# Mutating a nanobody against a death domain-containing protein

The target is a death domain-containing protein from Deuterostomia: MPRTCASIYDVNGVMCDRKILTISTLIGQRYPELGLKLGLTEAQLAQIKASEPEDLQHQVFHTLDLWRRQEGKGATLEKLNDALKELGWISVLTQIRNTPDNFYVVV

The starting nanobody, numbered sequentially along the chain: QVQLQESGGGLVQPGGSLRLSCAASGSIANINVMGWYRQVPGKERELVATISSGGIKIFADSARGRFTISRGNAKNTVYLQMNNLKPEDTAVYYCWSYFNTPGDDETWGQGTQVTVSS

Predicted structure:
């Protein structure tokens, strides 16, 4: 079940939609590499791209959302940060830290 | 390389408004996010507002309901409308841009002073 919550994290530390959306603005065209590192398949990533091929923002959000659905309680910021570190995406890690959890998101 | 030029800072009374502008030039095709940070002397720069290429806007909670951010028609200009300004908004405001390729650089403007007199 997707975890949609009013805050940034649920009781298990799973990232809510607001946090996932914020992070999705910081990840670009190389999002499939992150998806694979997080355990998604090539087929899942191809399906995500096909769903909204002109909307990179949607593709990134959907990738993180699908990972969260698969991981359940394990879809924490710490787990995502570990994946970003393994990819060497230090600038993304820095930007996540620079966007405190009290930010307000408008779509 | 991208260059950023801010304008619109100045001195304003509490409750007043300012509109900051930032123009990007150079290799701008892949700018994913543009926005504004601010810095009070002796403190780290803090995020104020950003806008992504897809139109998603992020605001510091302190800016909630008071600031808006928008892009110009050519998408190489970003505007920060600051309303109901407070003395704690006094800072140097920096335009910022971010490429969406991990390991790529962010680019900063030189900053524009906003002073809200008490």

All structures and outcomes here are computed rather than measured, so every statement about binding is a prediction from a modeled interface.

1. The first mutant is N32→I, in CDR1, where the asparagine only grazes target T25 and I27. The mutation is expected to help, and this mutant becomes the reference, the best design so far, on which further mutations are made. The isoleucine brushes the whole target stretch from T25 to G28. A nonpolar side chain may sit more comfortably beside L26 and I27, though such light contacts explain little.

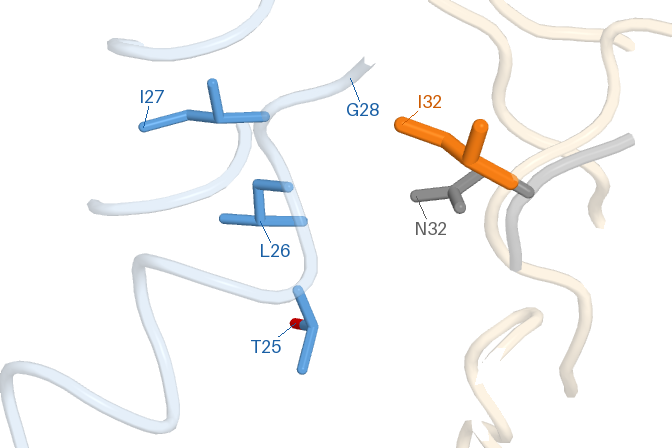
N32→I beside target T25, L26, I27 and G28, with the old side chain gray, the new one orange and the target's residues blue. The close-ups each come from a single predicted structure, whose polar contacts are dashed; the text counts only contacts that most of the models share.

2. S52→K/I58→L changes CDR2, where S52 rests on target T25 and I58 lies against target T22, T25 and F103. The pair is expected to hurt badly, and the reference stays. The mutant has no reliable docked position. Lysine may be too long for the serine's place, or leucine's different branching may fit poorly, but the two effects cannot be separated.

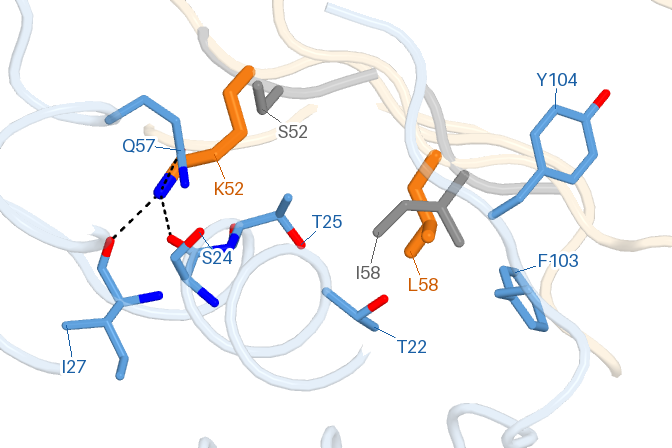
S52→K/I58→L with target T22, T25, Q57 and F103.

3. In I56→F/Y98→M, the CDR2 isoleucine was touching target L21, T25 and Q57. The CDR3 tyrosine was lying against target L26 and Q95 and hydrogen bonding to the L26 backbone. These mutations are expected to hurt severely and are dropped. No convincing complex emerges. A phenyl ring could crowd position 56, and methionine gives up the tyrosine's ring and hydroxyl, so either could be responsible.

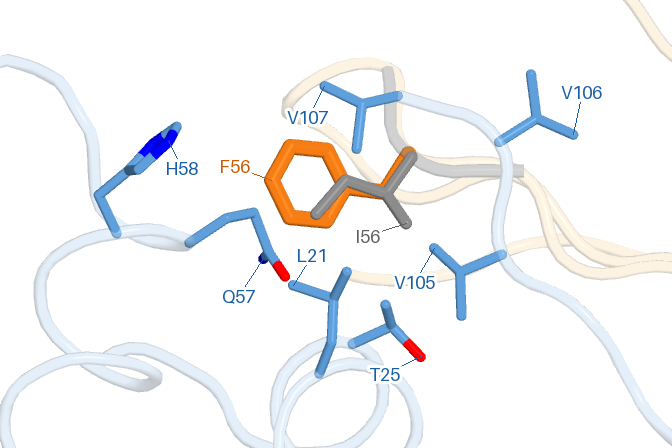
I56→F near target L21, T25, Q57 and V106.

4. G103→E adds a side chain at a CDR3 position with no persistent target contact. It is expected to help and is carried forward. The glutamate forms a salt bridge with target R30, while binder P102 gains packing against target W89 and a backbone hydrogen bond to S91. Framework L47 loses its contact with target F103. Pairing with the arginine probably helps settle CDR3 against the target.

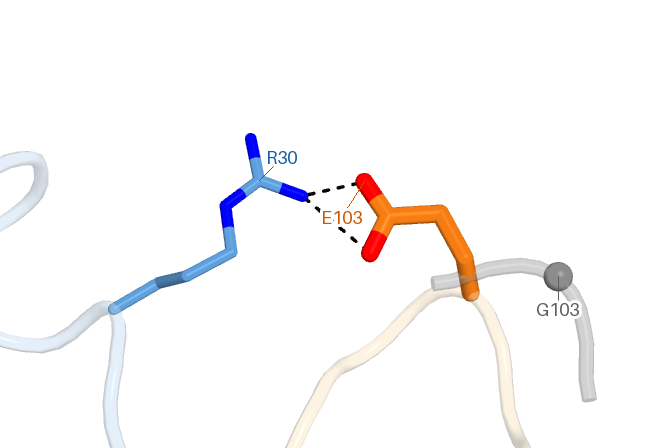
G103→E and target R30, with the old binder laid onto the new pose.

5. I32→N/K57→L restores the CDR1 asparagine, removing isoleucine's light contacts with target T25 to G28. It also replaces a CDR2 lysine whose backbone hydrogen bonds to that of target V106. Together they are expected to hurt a great deal, so neither is kept. The binder cannot be placed with confidence. The reversal plausibly costs something, but the starting design docked with N32, so the leucine may contribute too.

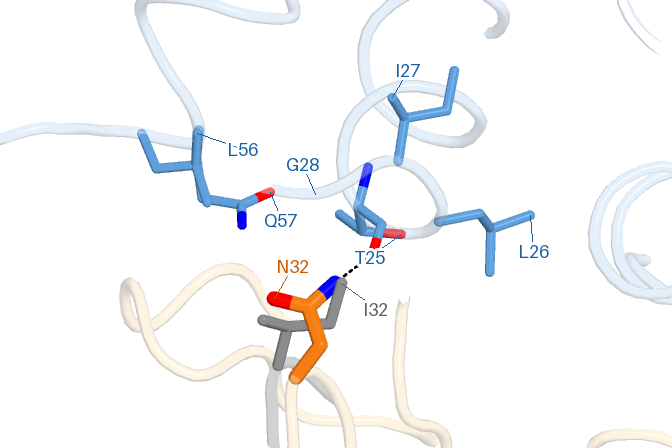
I32→N beside target T25, L26, I27 and G28.

6. I56→L/F59→G alters the isoleucine on target L21, T25 and Q57, along with a CDR2 phenylalanine that lies against target Y104 and V106 and pairs backbone to backbone with Y104. The mutant is expected to hurt binding greatly and is set aside. Its docking is uncertain. Glycine removes the ring and could loosen the backbone pairing, although leucine's shape at 56 may be just as important.

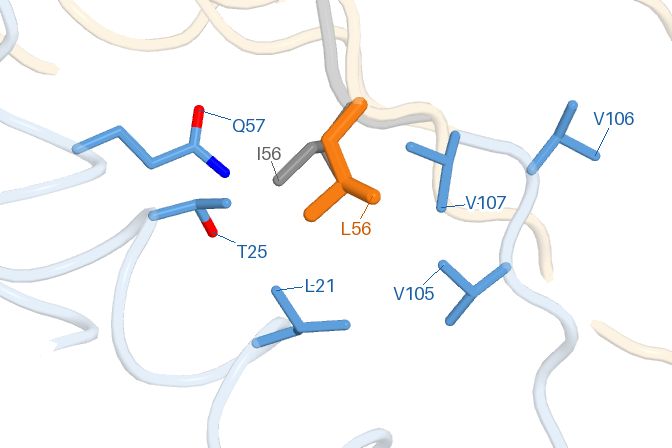
I56→L near target L21, T25, Q57 and V106.

7. K57→A/Y98→L trims the lysine whose backbone pairs with target V106, and replaces the tyrosine that contacts target L26 and Q95 and hydrogen bonds to the L26 backbone. This combination is expected to help, giving a new reference. A57 keeps the backbone bond, which needs no lysine side chain, and L98 sits against target L26 and S91. Binder I32 now packs against target I27, and framework Y37 gains packing and a hydrogen bond with target N98. In exchange, binder S52 loses a hydrogen bond to target Q57, and P102 loses target W89 and S91. A compact nonpolar residue at 98 may let the surfaces settle together, but neither mutation can claim the gain alone.

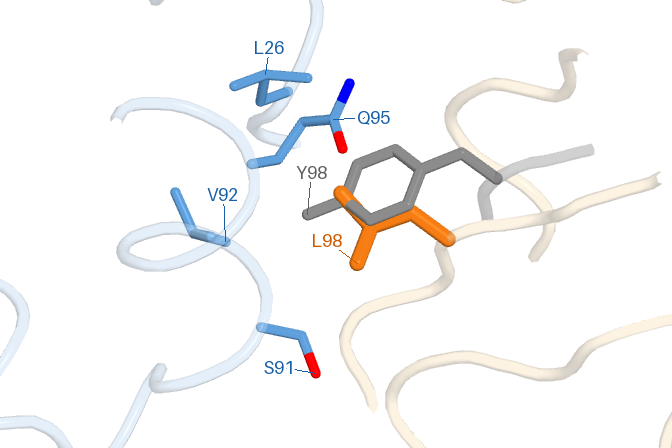
Y98→L among target L26, S91, V92 and Q95.

8. I56→Q changes only the isoleucine lying across target L21, T25 and Q57. Even alone, it is expected to hurt badly, and the reference keeps I56. No dependable pose is found. Since the phenylalanine and leucine mutants also fared poorly, the site probably favors isoleucine's compact, β-branched shape as well as its nonpolar character.

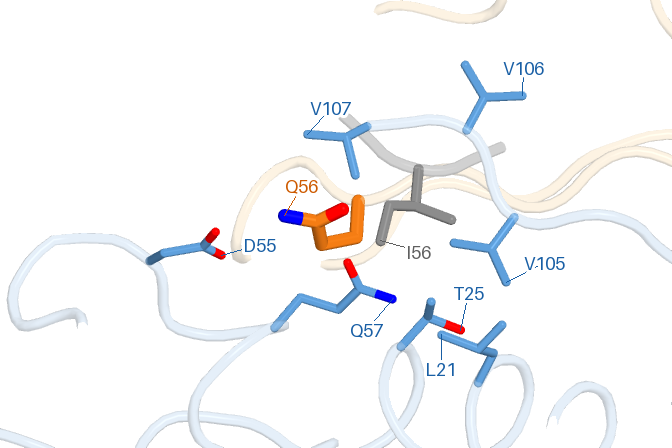
I56→Q near target L21, T25, Q57 and V106.

9. I58→K/N100→M replaces the isoleucine against target T22 and F103 and a CDR3 asparagine that now rests on target W89. The pair is expected to hurt substantially and is discarded. The model gives no trustworthy arrangement of the two proteins. Placing a charge against the target's phenylalanine is a plausible cause, though the methionine's share is unknown.

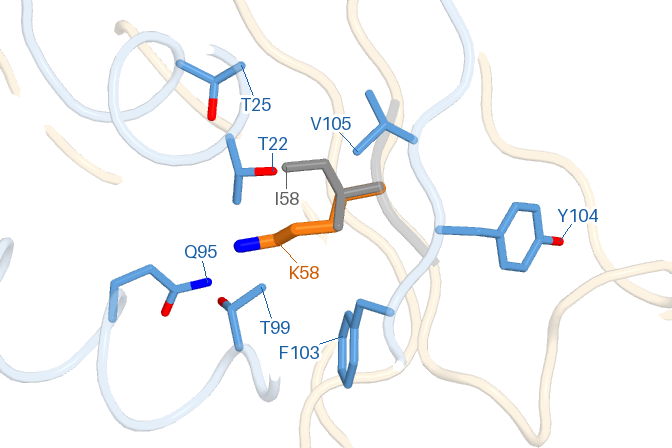
I58→K near target T22, T25 and F103, with the mutant laid onto the earlier design's pose.

10. S52→T adds a methyl group to the serine resting on target T25. This is expected to hurt severely, so serine stays. The mutant no longer docks convincingly. Such a large effect from so small an addition suggests that there is little spare room here, which would also fit the earlier lysine mutant.

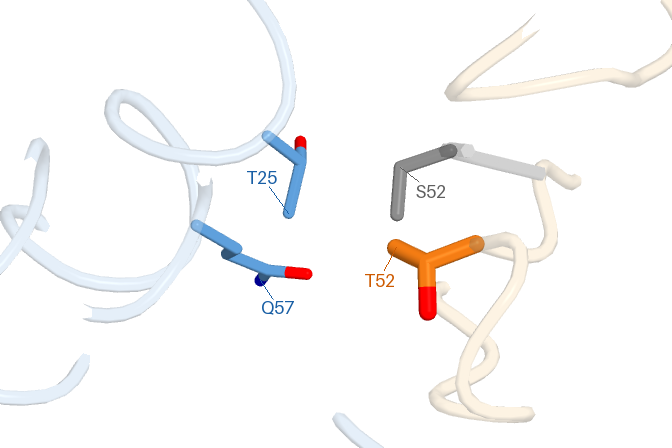
S52→T beside target T25 and Q57.

11. I32→N/L98→R removes an isoleucine now packed along target L26, I27 and G28, and the leucine against target L26 and S91. The mutations are expected to hurt heavily, leaving the reference unchanged. The binding pose is unresolved. Both nonpolar residues flanked target L26, and making them polar together probably leaves that leucine poorly covered.

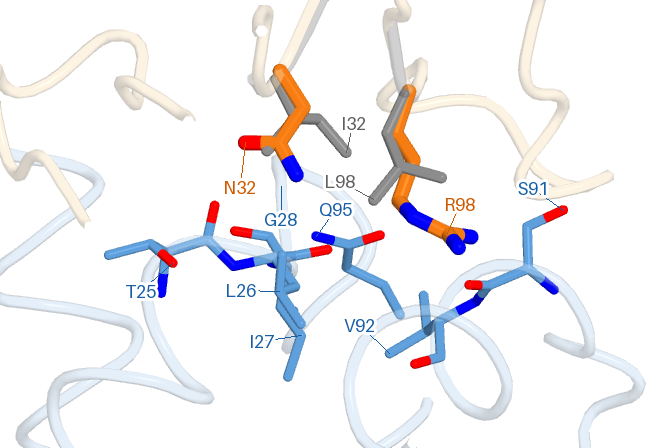
I32→N/L98→R around target L26, I27, G28 and S91, with the mutant laid onto the earlier design's pose.

12. I56→F/I58→L exchanges the isoleucine on target L21, T25 and Q57 and the one on target T22 and F103. A large loss follows in the prediction: the pair is expected to hurt and is not retained. No well-defined complex forms in the model. Both replacements are hydrophobic, which suggests that shape matters at one or both positions.

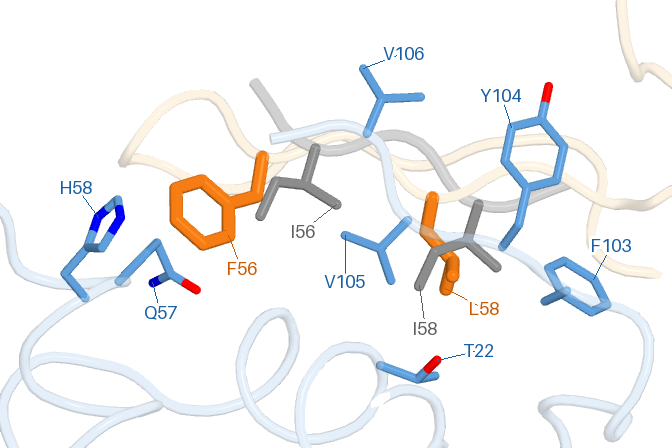
I56→F/I58→L with target T22, Q57, F103 and V106.

13. I58→R/L98→I changes the residue against target T22 and F103 and the one against target L26 and S91. This mutant is also expected to hurt badly, and the reference stands. Its placement on the target is unreliable. Arginine, like lysine, brings length and charge to a largely nonpolar contact, but the shifted branch point at 98 could also interfere.

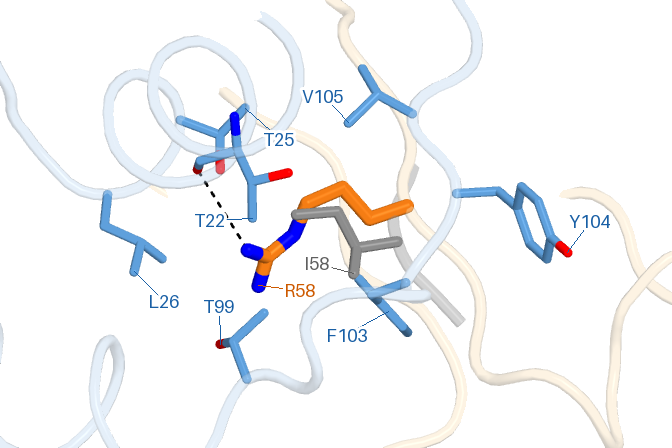
I58→R near target T22, T25 and F103.

14. S52→M/I58→T replaces the serine on target T25 and the isoleucine on target T22 and F103. The changes are expected to hurt greatly and are abandoned. Again there is no credible pose. Methionine fits the pattern of larger residues faring poorly at 52, so this mutant says little about whether threonine alone would be tolerated at 58.

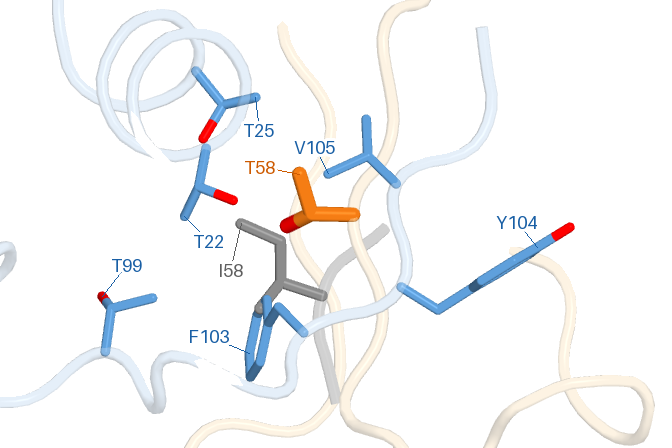
I58→T near target T22, T25 and F103.

15. N100→E/T101→D puts two acids into CDR3, where the asparagine touches target W89 and the threonine just reaches target R30. The pair is expected to help and enters the reference. E100 lies against target G28 and Q29 and hydrogen bonds to the Q29 backbone, while D101 joins E103 in making salt bridges to R30. Binder V33 gains contact with target L26, and P102 recovers target W89 and S91. The acids probably anchor CDR3 along this target loop, though their separate contributions are not resolved here.

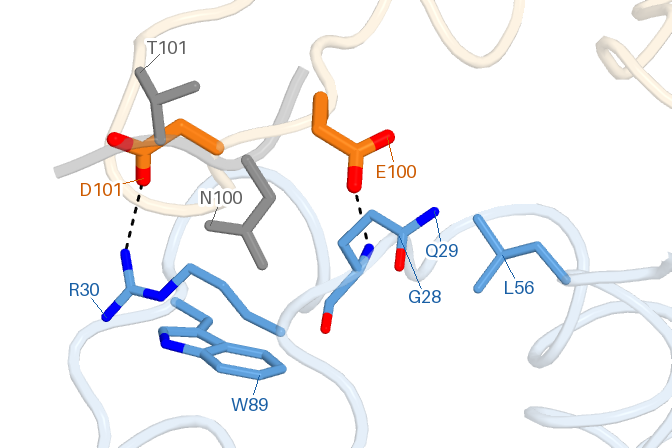
N100→E/T101→D with target G28, Q29, R30 and W89.

16. E100→N reverts the glutamate lying against target G28 and Q29 and bonded to the Q29 backbone, leaving D101 in place. The reversal is expected to hurt, so E100 is retained. Asparagine keeps the Q29 contact and hydrogen bond but loses G28. Binder V33 also loses target L26, D61 loses its packing on target N102, and D104 loses a backbone hydrogen bond to target S91. Glutamate therefore contributes in its own right, perhaps through its reach or its charge near R30.

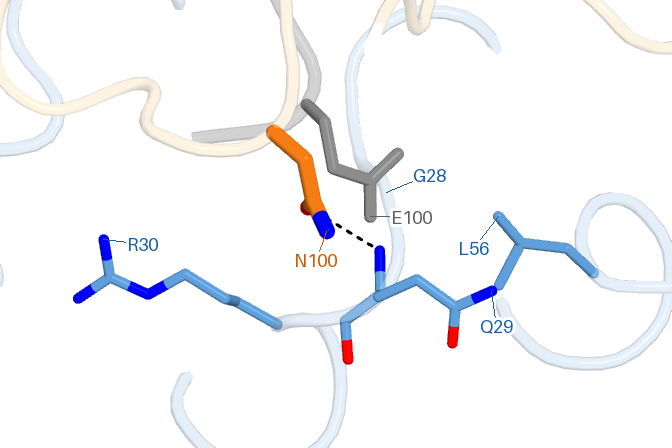
E100→N beside target G28, Q29 and R30.

The best design is mutant 15, which carries N32→I/K57→A/Y98→L/N100→E/T101→D/G103→E. Its modeled interface is confident, and it is predicted to bind far better than the starting nanobody.

Its sequence: QVQLQESGGGLVQPGGSLRLSCAASGSIANIIVMGWYRQVPGKERELVATISSGGIAIFADSARGRFTISRGNAKNTVYLQMNNLKPEDTAVYYCWSLFEDPEDDETWGQGTQVTVSS

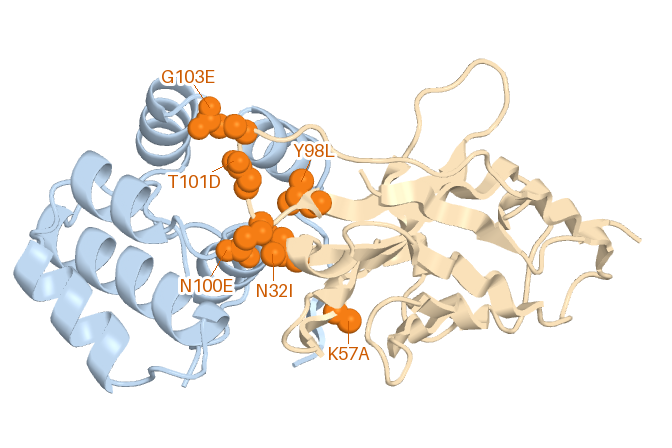
The whole final complex, with the target pale blue, the binder pale orange and the side chains that differ from the start as orange spheres.

Against this target, the predictions favor a closely fitted CDR2. That means a small serine at 52 on target T25, isoleucine at 56 on target L21 and T25, and isoleucine at 58 on target T22 and F103. Binder positions 57 and 59 pair by their backbones with the target strand at V106 and Y104. Alanine suffices at 57, while the F59 ring covers both target residues. Framework Y37 and CDR3 W96, never varied, meet target Q95.

Around target L26, the predictions favor nonpolar side chains, with isoleucine at binder position 32 and leucine at 98. Along the target's G28 to R30 loop they favor acids: E100 against G28 and Q29, and D101 and E103 paired with R30, with P102 between them resting on target R30 and W89.

The clearest things to avoid are extra bulk at 52 and loss of isoleucine at 56, since a single mutation at either is predicted to be very costly. Replacing I58, stripping the F59 ring, returning 32 to asparagine or putting a charge at 98 also looks unfavorable, although those losses come only from paired mutations.